# Nanobody design review: a Desulfovibrio excisionase family protein

Target, an excisionase family DNA binding domain-containing protein from Desulfovibrio: MEDLKNKGRRLNWRQACELLGCGKTRFYALIRKGMLPAYRVTGGKRGLWVYESECQGLVQCITSVAPENEAK

Starting nanobody: QVQLQESGGGLVQPGGSLRLSCAASGSSISNHPMGWYRQAPGKQREPVAISFSNGNTVYAEPVKGRFTISRDNAQNKVYLQMNSLKPEDTAVYYCWLLDGDRFAVSWGQGTQVTVSS

A model of the two together, with the target as the first chain:
Amino acid sequence: MEDLKNKGRRLNWRQACELLGCGKTRFYALIRKGMLPAYRVTGGKRGLWVYESECQGLVQCITSVAPENEAK
Amino acid sequence: QVQLQESGGGLVQPGGSLRLSCAASGSSISNHPMGWYRQAPGKQREPVAISFSNGNTVYAEPVKGRFTISRDNAQNKVYLQMNSLKPEDTAVYYCWLLDGDRFAVSWGQGTQVTVSS
């Protein structure tokens, strides 16, 4: 299950949106749909973060699947 | 809808260089991840390089140190500088743009790069 010890830089929602090129609504939708892992302190209501490496990986994942009909 | 047009492909000898261009129209590139992928005959397409909206870049392992992705937001273009080219780099290179809010990718038509003696 991957090595979580060195995932790199933590991003808040604003920084993640800047990287992904999306707004806040889309950012939280990605988390809600399970497409982007999010983290918070146990018992905390705030302080949610994502990892930069996982945001970058999400873009890689999305762009690695060519639109089947568009490519033809 | 964003339209992408690649240019700059061609035939080059091993060790040579090429610069690919990707001109975008229909939207500004400033807030969109953009990148390149390539596909050689008989192979699955593979990622080459990504320029994220915040300025970060990542490269596929086979091209690290040889290829450089860059942007010109004023001209609405993305570039791929390819140095020290090898026969293994022969492929059709495709530009792409991610609309993060629509969760949709736009693809270019592709430009052929051939590295051969």
């Amino acid at each position: 299950m991957e090595d979580l010890k060195n995932k790199g830089r933590r991003l808040n929602w604003r920084q993640a949106c800047e990287l992904l090129g999306c707004g806040k609504t889309r950012f939280y939708a990605l988390i809600r749909k399970g497409m982007l892992p999010a983290y918070r302190v146990t018992g905390g209501k705030r302080g949610l973060w994502v990892y930069e490496s996982e945001c970058q990986g999400l873009v890689q994942c999305i762009t690695s699947v060519a639109p089947e009909n568009e490519a033809k | 809808q964003v339209q992408l047009q690649e240019s700059g492909g061609g035939l080059v000898q091993p060790g040579g260089s090429l610069r690919l261009s990707c001109a975008a129209s229909g939207s500004s590139i400033s807030n969109h991840p953009m990148g390149w992928y390539r596909q050689a005959p008989g192979k699955q397409r593979e990622p080459v390089a990504i320029s994220f909206s915040n300025g970060n870049t990542v490269y596929a392992e086979p091209v690290k140190g040889r290829f450089t992705i860059s942007r010109d937001n004023a001209q609405n273009k993305v570039y791929l500088q390819m140095n020290s080219l090898k026969p293994e780099d022969t492929a059709v290179y495709y530009c792409w743009l991610l609309d993060g809010d629509r969760f949709a990718v736009s693809w270019g038509q592709g430009t052929q790069v051939t590295v051969s003696s």

The site was mostly helical. The binder's CDR2 lay against target Glu18, Leu19, Gln56 and their neighbours. Its CDR3 reached the target loop at Cys22 and Gly23 and a largely nonpolar surface including Leu30, Val59, Ile62 and Thr63, while its framework met target Thr63, Ala66 and Pro67.

Numbering is sequential along each chain and follows no antibody scheme. All structures and binding effects were computed, so however plausible, they remain unmeasured predictions. Each variant was built on and compared with the incumbent, the best design so far.

## 1. F52W

Predicted affinity decreased with F52W in CDR2. Like phenylalanine, tryptophan rested on target Leu19, Gln56 and Val59, but binder Asn56 lost its hydrogen bond to target Gln56. Despite contacts gained elsewhere, the larger ring may have fitted less comfortably.

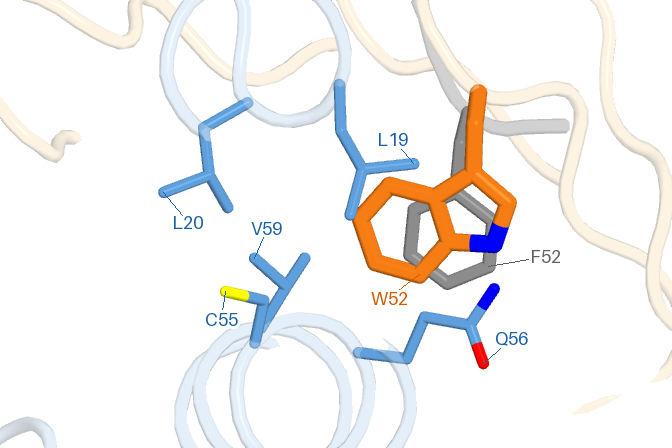
F52W is shown by target Leu19, Gln56 and Val59, with the old side chain gray, the new orange and the target blue. The close-ups each come from a single predicted structure, whose polar contacts are dashed; the text follows the consensus of the predictions, so the two can differ.

## 2. N56Y and D101F

With N56Y in CDR2 and D101F in CDR3, the modelled interface deteriorated sharply. Binder Tyr56 touched target Gln56 but lacked asparagine's hydrogen bonds to target Glu52 and Gln56. Binder Phe101 lay along target Gly21 to Gly23 without aspartate's bond to the Gly23 backbone. Trading polar bonds for bulk probably hurt, although neither change was isolated.

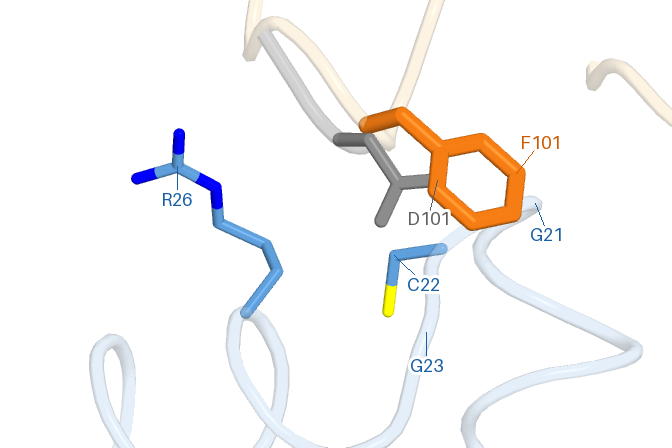
D101F appears beside target Gly21, Cys22, Gly23 and Arg26.

## 3. F52H

F52H reduced predicted binding. Histidine kept phenylalanine's target partners, but hydrogen bonds from binder Ser53 to target Leu19 and binder Asn56 to target Gln56 disappeared. A smaller, more polar ring presumably suited the nonpolar Leu19 and Val59 of the target less well.

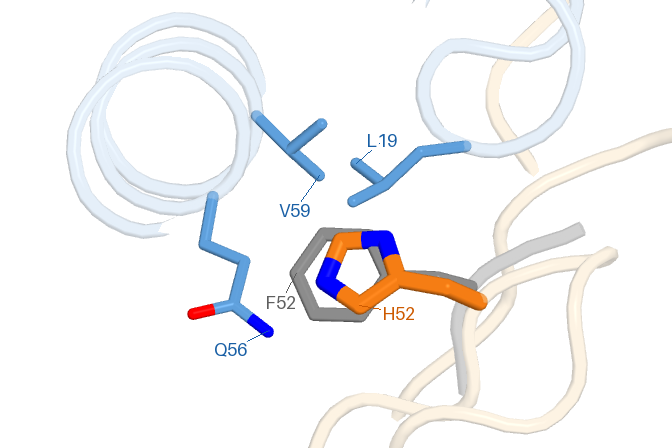
F52H is shown with target Leu19, Gln56 and Val59.

## 4. I50P and G100A

Predicted binding was essentially unchanged by I50P in CDR2 with G100A in CDR3, and neither was kept. Proline gave up isoleucine's contact with target Gln60. Alanine, replacing a glycine that only grazed the target, met target Cys22 and bonded through its backbone to target Arg26. Loss and gain may have cancelled.

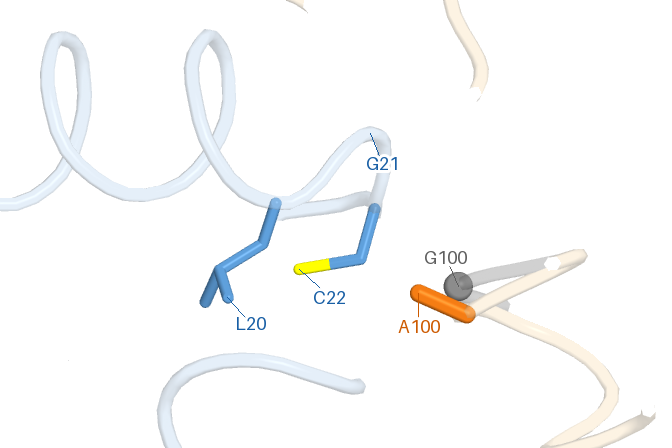
G100A is shown near target Leu20, Gly21 and Cys22.

## 5. G100D

The modelled interface deteriorated with G100D. The new aspartate touched target Gly21 and Cys22, but binder Asp101 lost its contact with Cys22 and its bond to the target's Gly23 backbone. Adjacent negative charges may have repelled each other and disturbed the loop.

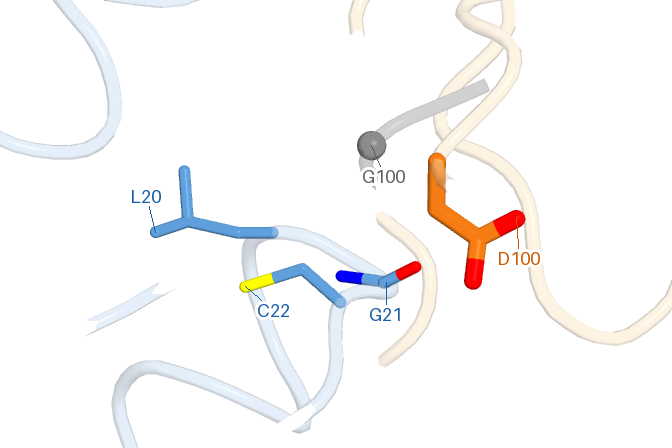
G100D appears with target Leu20, Gly21 and Cys22.

## 6. F103I

F103I in CDR3 increased predicted affinity, and this variant became the incumbent. Isoleucine kept contact with target Leu30 and Ile62 and exchanged Met35 for Arg26. In the binder framework, Tyr37 gained packing and a hydrogen bond with target Thr63. The smaller hydrophobic side chain perhaps let the surfaces settle closer together.

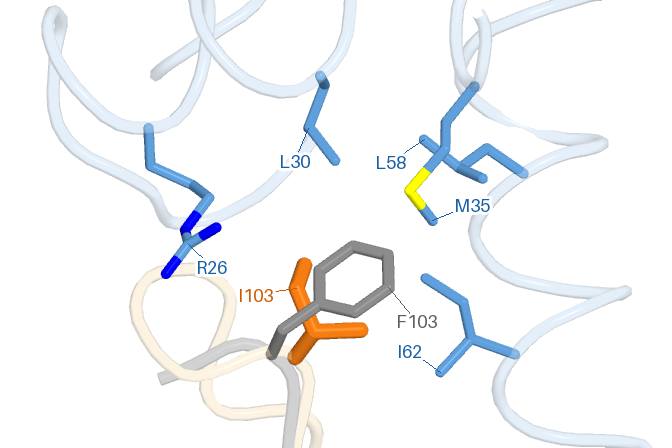
F103I is shown among target Arg26, Leu30, Met35 and Ile62.

## 7. N54L

Predicted binding was reduced by N54L in CDR2. Leucine touched target Glu18 and Leu19 just as asparagine had, so the contacts did not explain the result. The charged surroundings may favor a polar side chain.

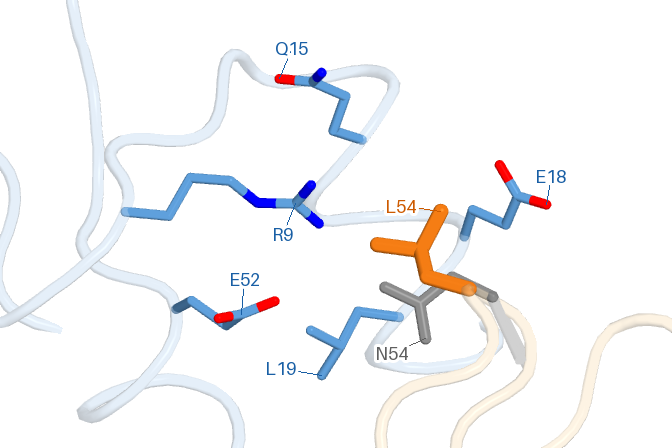
N54L appears near target Arg9, Glu18, Leu19 and Glu52.

## 8. S53G

The modelled interface improved with S53G in CDR2, which was carried forward. Serine had touched target Leu19 and bonded to the backbone of target Glu18. Afterwards, main-chain hydrogen bonds joined binder Gly53 to target Leu19 and binder Asn54 to target Glu18. Glycine's conformational freedom probably helped the backbones align.

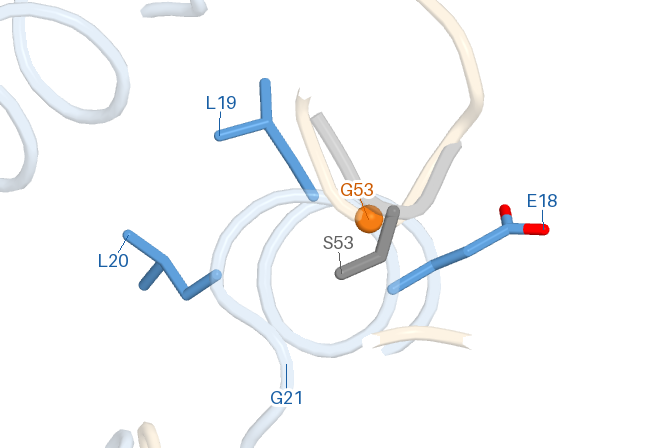
S53G is shown alongside target Glu18, Leu19, Leu20 and Gly21.

## 9. F52Y

F52Y left predicted affinity about level and was not adopted. Tyrosine preserved the ring's packing and added hydrogen bonds to target Gln60 and the backbone of target Gln56. Those bonds may only have repaid the cost of stripping water from the hydroxyl.

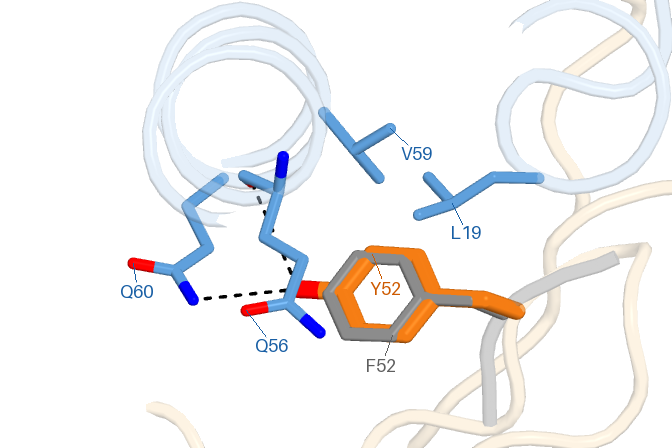
F52Y appears with target Leu19, Gln56, Val59 and Gln60.

## 10. V58Q

With V58Q in CDR2, predicted binding was effectively unchanged and the incumbent stayed. Valine had scarcely reached target Gln56 and Gln60, whereas glutamine hydrogen-bonded to both. However, binder Ile50 lost its contact with target Gln60, possibly offsetting the gain.

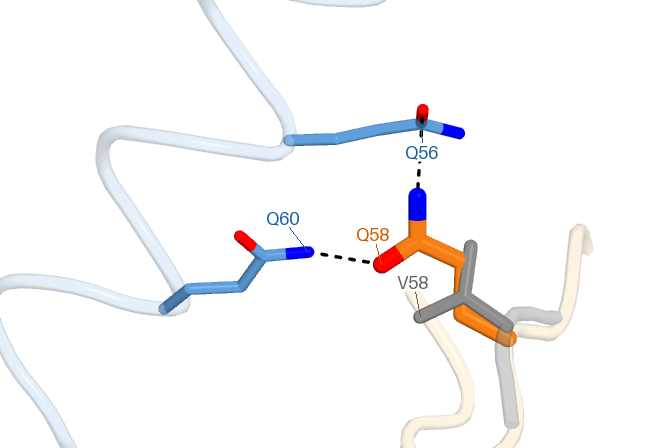
V58Q is shown beside target Gln56 and Gln60.

## 11. N56T and G100M

Predicted affinity increased when N56T and G100M were combined, and both entered the incumbent. Binder Thr56 bonded to target Gln56, where the preceding asparagine had bonded to target Glu52. Binder Met100 gave up glycine's main-chain bond to target Gly21 for one to target Arg26, and its side chain nestled among target Leu20, Cys22, Leu30, Leu58 and Ile62. Filling this hydrophobic patch with a long, flexible side chain is a plausible explanation, but no variant separated the two changes.

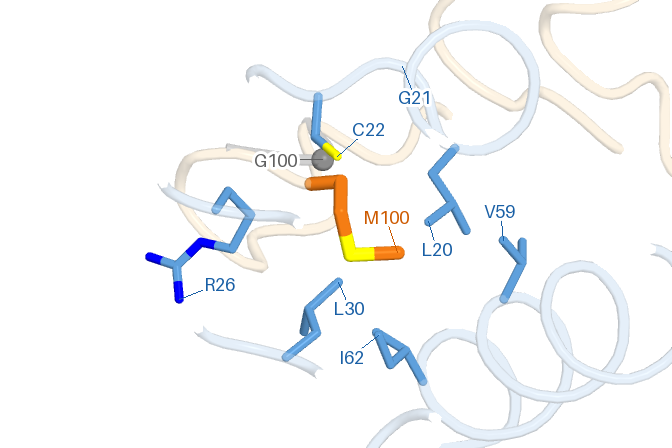
G100M is shown among target Leu20, Cys22, Arg26, Leu30 and Ile62.

## 12. F52I and T56L

Together, F52I and T56L reduced predicted binding. Binder Ile52 retained the ring's partners, while binder Leu56 replaced a hydrogen bond to target Gln56 with packing against target Leu19, Glu52 and Gln56. Binder Asn54 also lost contact with target Leu19. The missing ring, the missing bond or both could have been responsible.

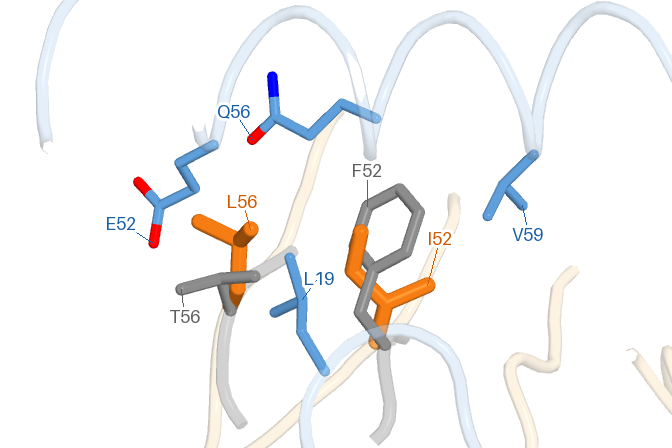
F52I and T56L appear with target Leu19, Glu52, Gln56 and Val59.

## 13. R102K

R102K in CDR3 made little difference to predicted affinity and was set aside. Neither arginine nor lysine held a lasting contact with the target, and the positive charge was preserved.

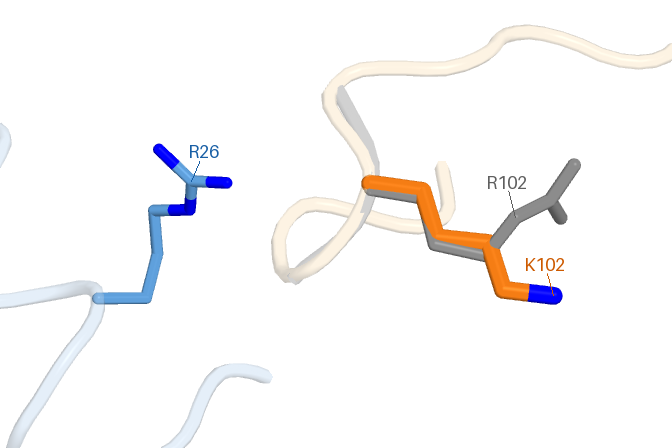
R102K is shown with target Arg26.

## 14. H32D and D101F

The modelled interface deteriorated when H32D in CDR1 accompanied D101F. Binder position 32 only brushed target Gly21 in either form. Binder Phe101 kept its backbone bond to target Arg26 but lost aspartate's contact with target Cys22 and bond to Gly23. That bond had also vanished in variant 2, suggesting that aspartate mattered, though D101F was never tried alone.

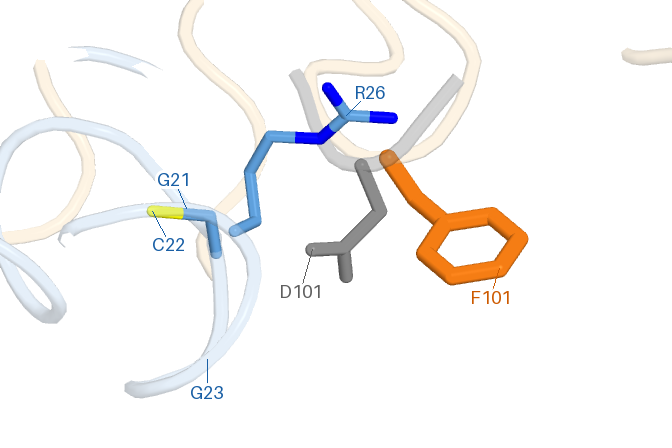
D101F is shown by target Gly21, Cys22, Gly23 and Arg26.

## 15. W96S

Predicted binding held roughly steady with W96S in CDR3, which was not retained. Tryptophan had covered target Val59 and Thr63, while serine hardly reached the latter. New contacts from binder Met100 to target Val59 and binder Val105 to target Ala66 may have compensated.

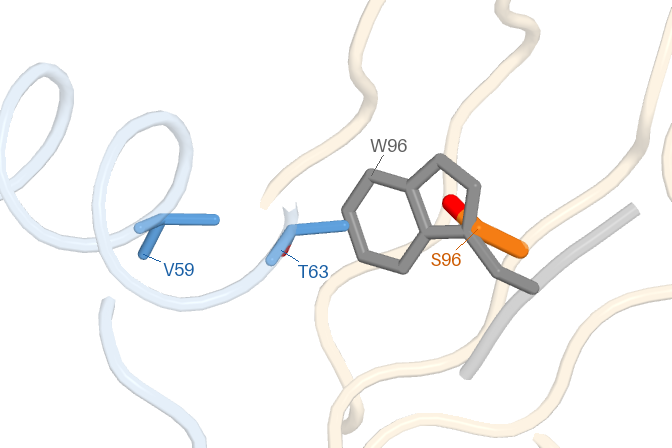
W96S appears beside target Val59 and Thr63.

## 16. L98R

Predicted affinity decreased steeply with L98R in CDR3. Leucine had sat against target Val59, Ile62 and Thr63, whereas arginine found no stable partner. The binder shifted, its Met100 losing target Cys22 and Leu30 and its Ile103 losing target Ile62. This largely nonpolar surface probably could not accommodate a long, charged side chain.

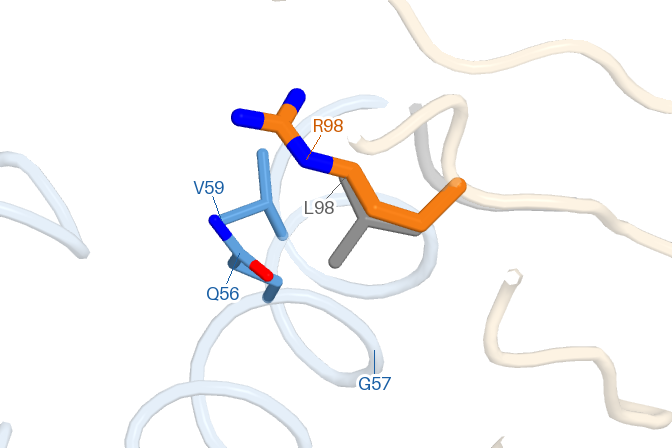
L98R is shown near target Gln56, Gly57 and Val59, with the old binder overlaid on the new pose.

## The resulting design

Variant 11 was the best overall, carrying S53G, N56T, G100M and F103I. Its predicted binding was greatly improved over the start, and its interface was modelled with confidence.

Final nanobody: QVQLQESGGGLVQPGGSLRLSCAASGSSISNHPMGWYRQAPGKQREPVAISFGNGTTVYAEPVKGRFTISRDNAQNKVYLQMNSLKPEDTAVYYCWLLDMDRIAVSWGQGTQVTVSS

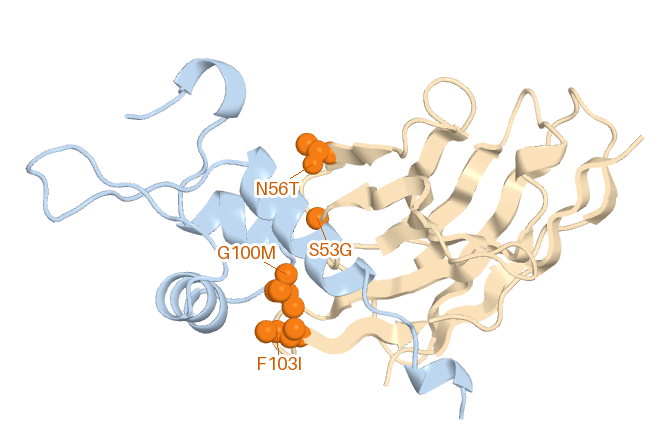
The final complex is shown with the target pale blue, the binder pale orange and the changed side chains as orange spheres.

## What this target wants

The predictions favored aliphatic CDR3 side chains, Leu98, Met100 and Ile103, against the hydrophobic surface around target Ile62. Beside them, binder Asp101 supplied hydrogen bonds to target Gly23 and Arg26. In the binder's CDR2, they favored phenylalanine or tyrosine at 52, glycine at 53, asparagine over leucine at 54 and a small hydrogen-bonding residue at 56. The preferences for binder Thr56, Met100 and Asp101 rested on paired changes. Binder Trp96 was replaceable, and extra hydrogen bonds to target Gln56 and Gln60 brought no clear predicted gain.

The predictions argued most clearly against arginine at binder position 98. They also disfavored aspartate at 100, tryptophan or histidine at 52, and combinations that put bulky, less polar side chains at 56 or 101.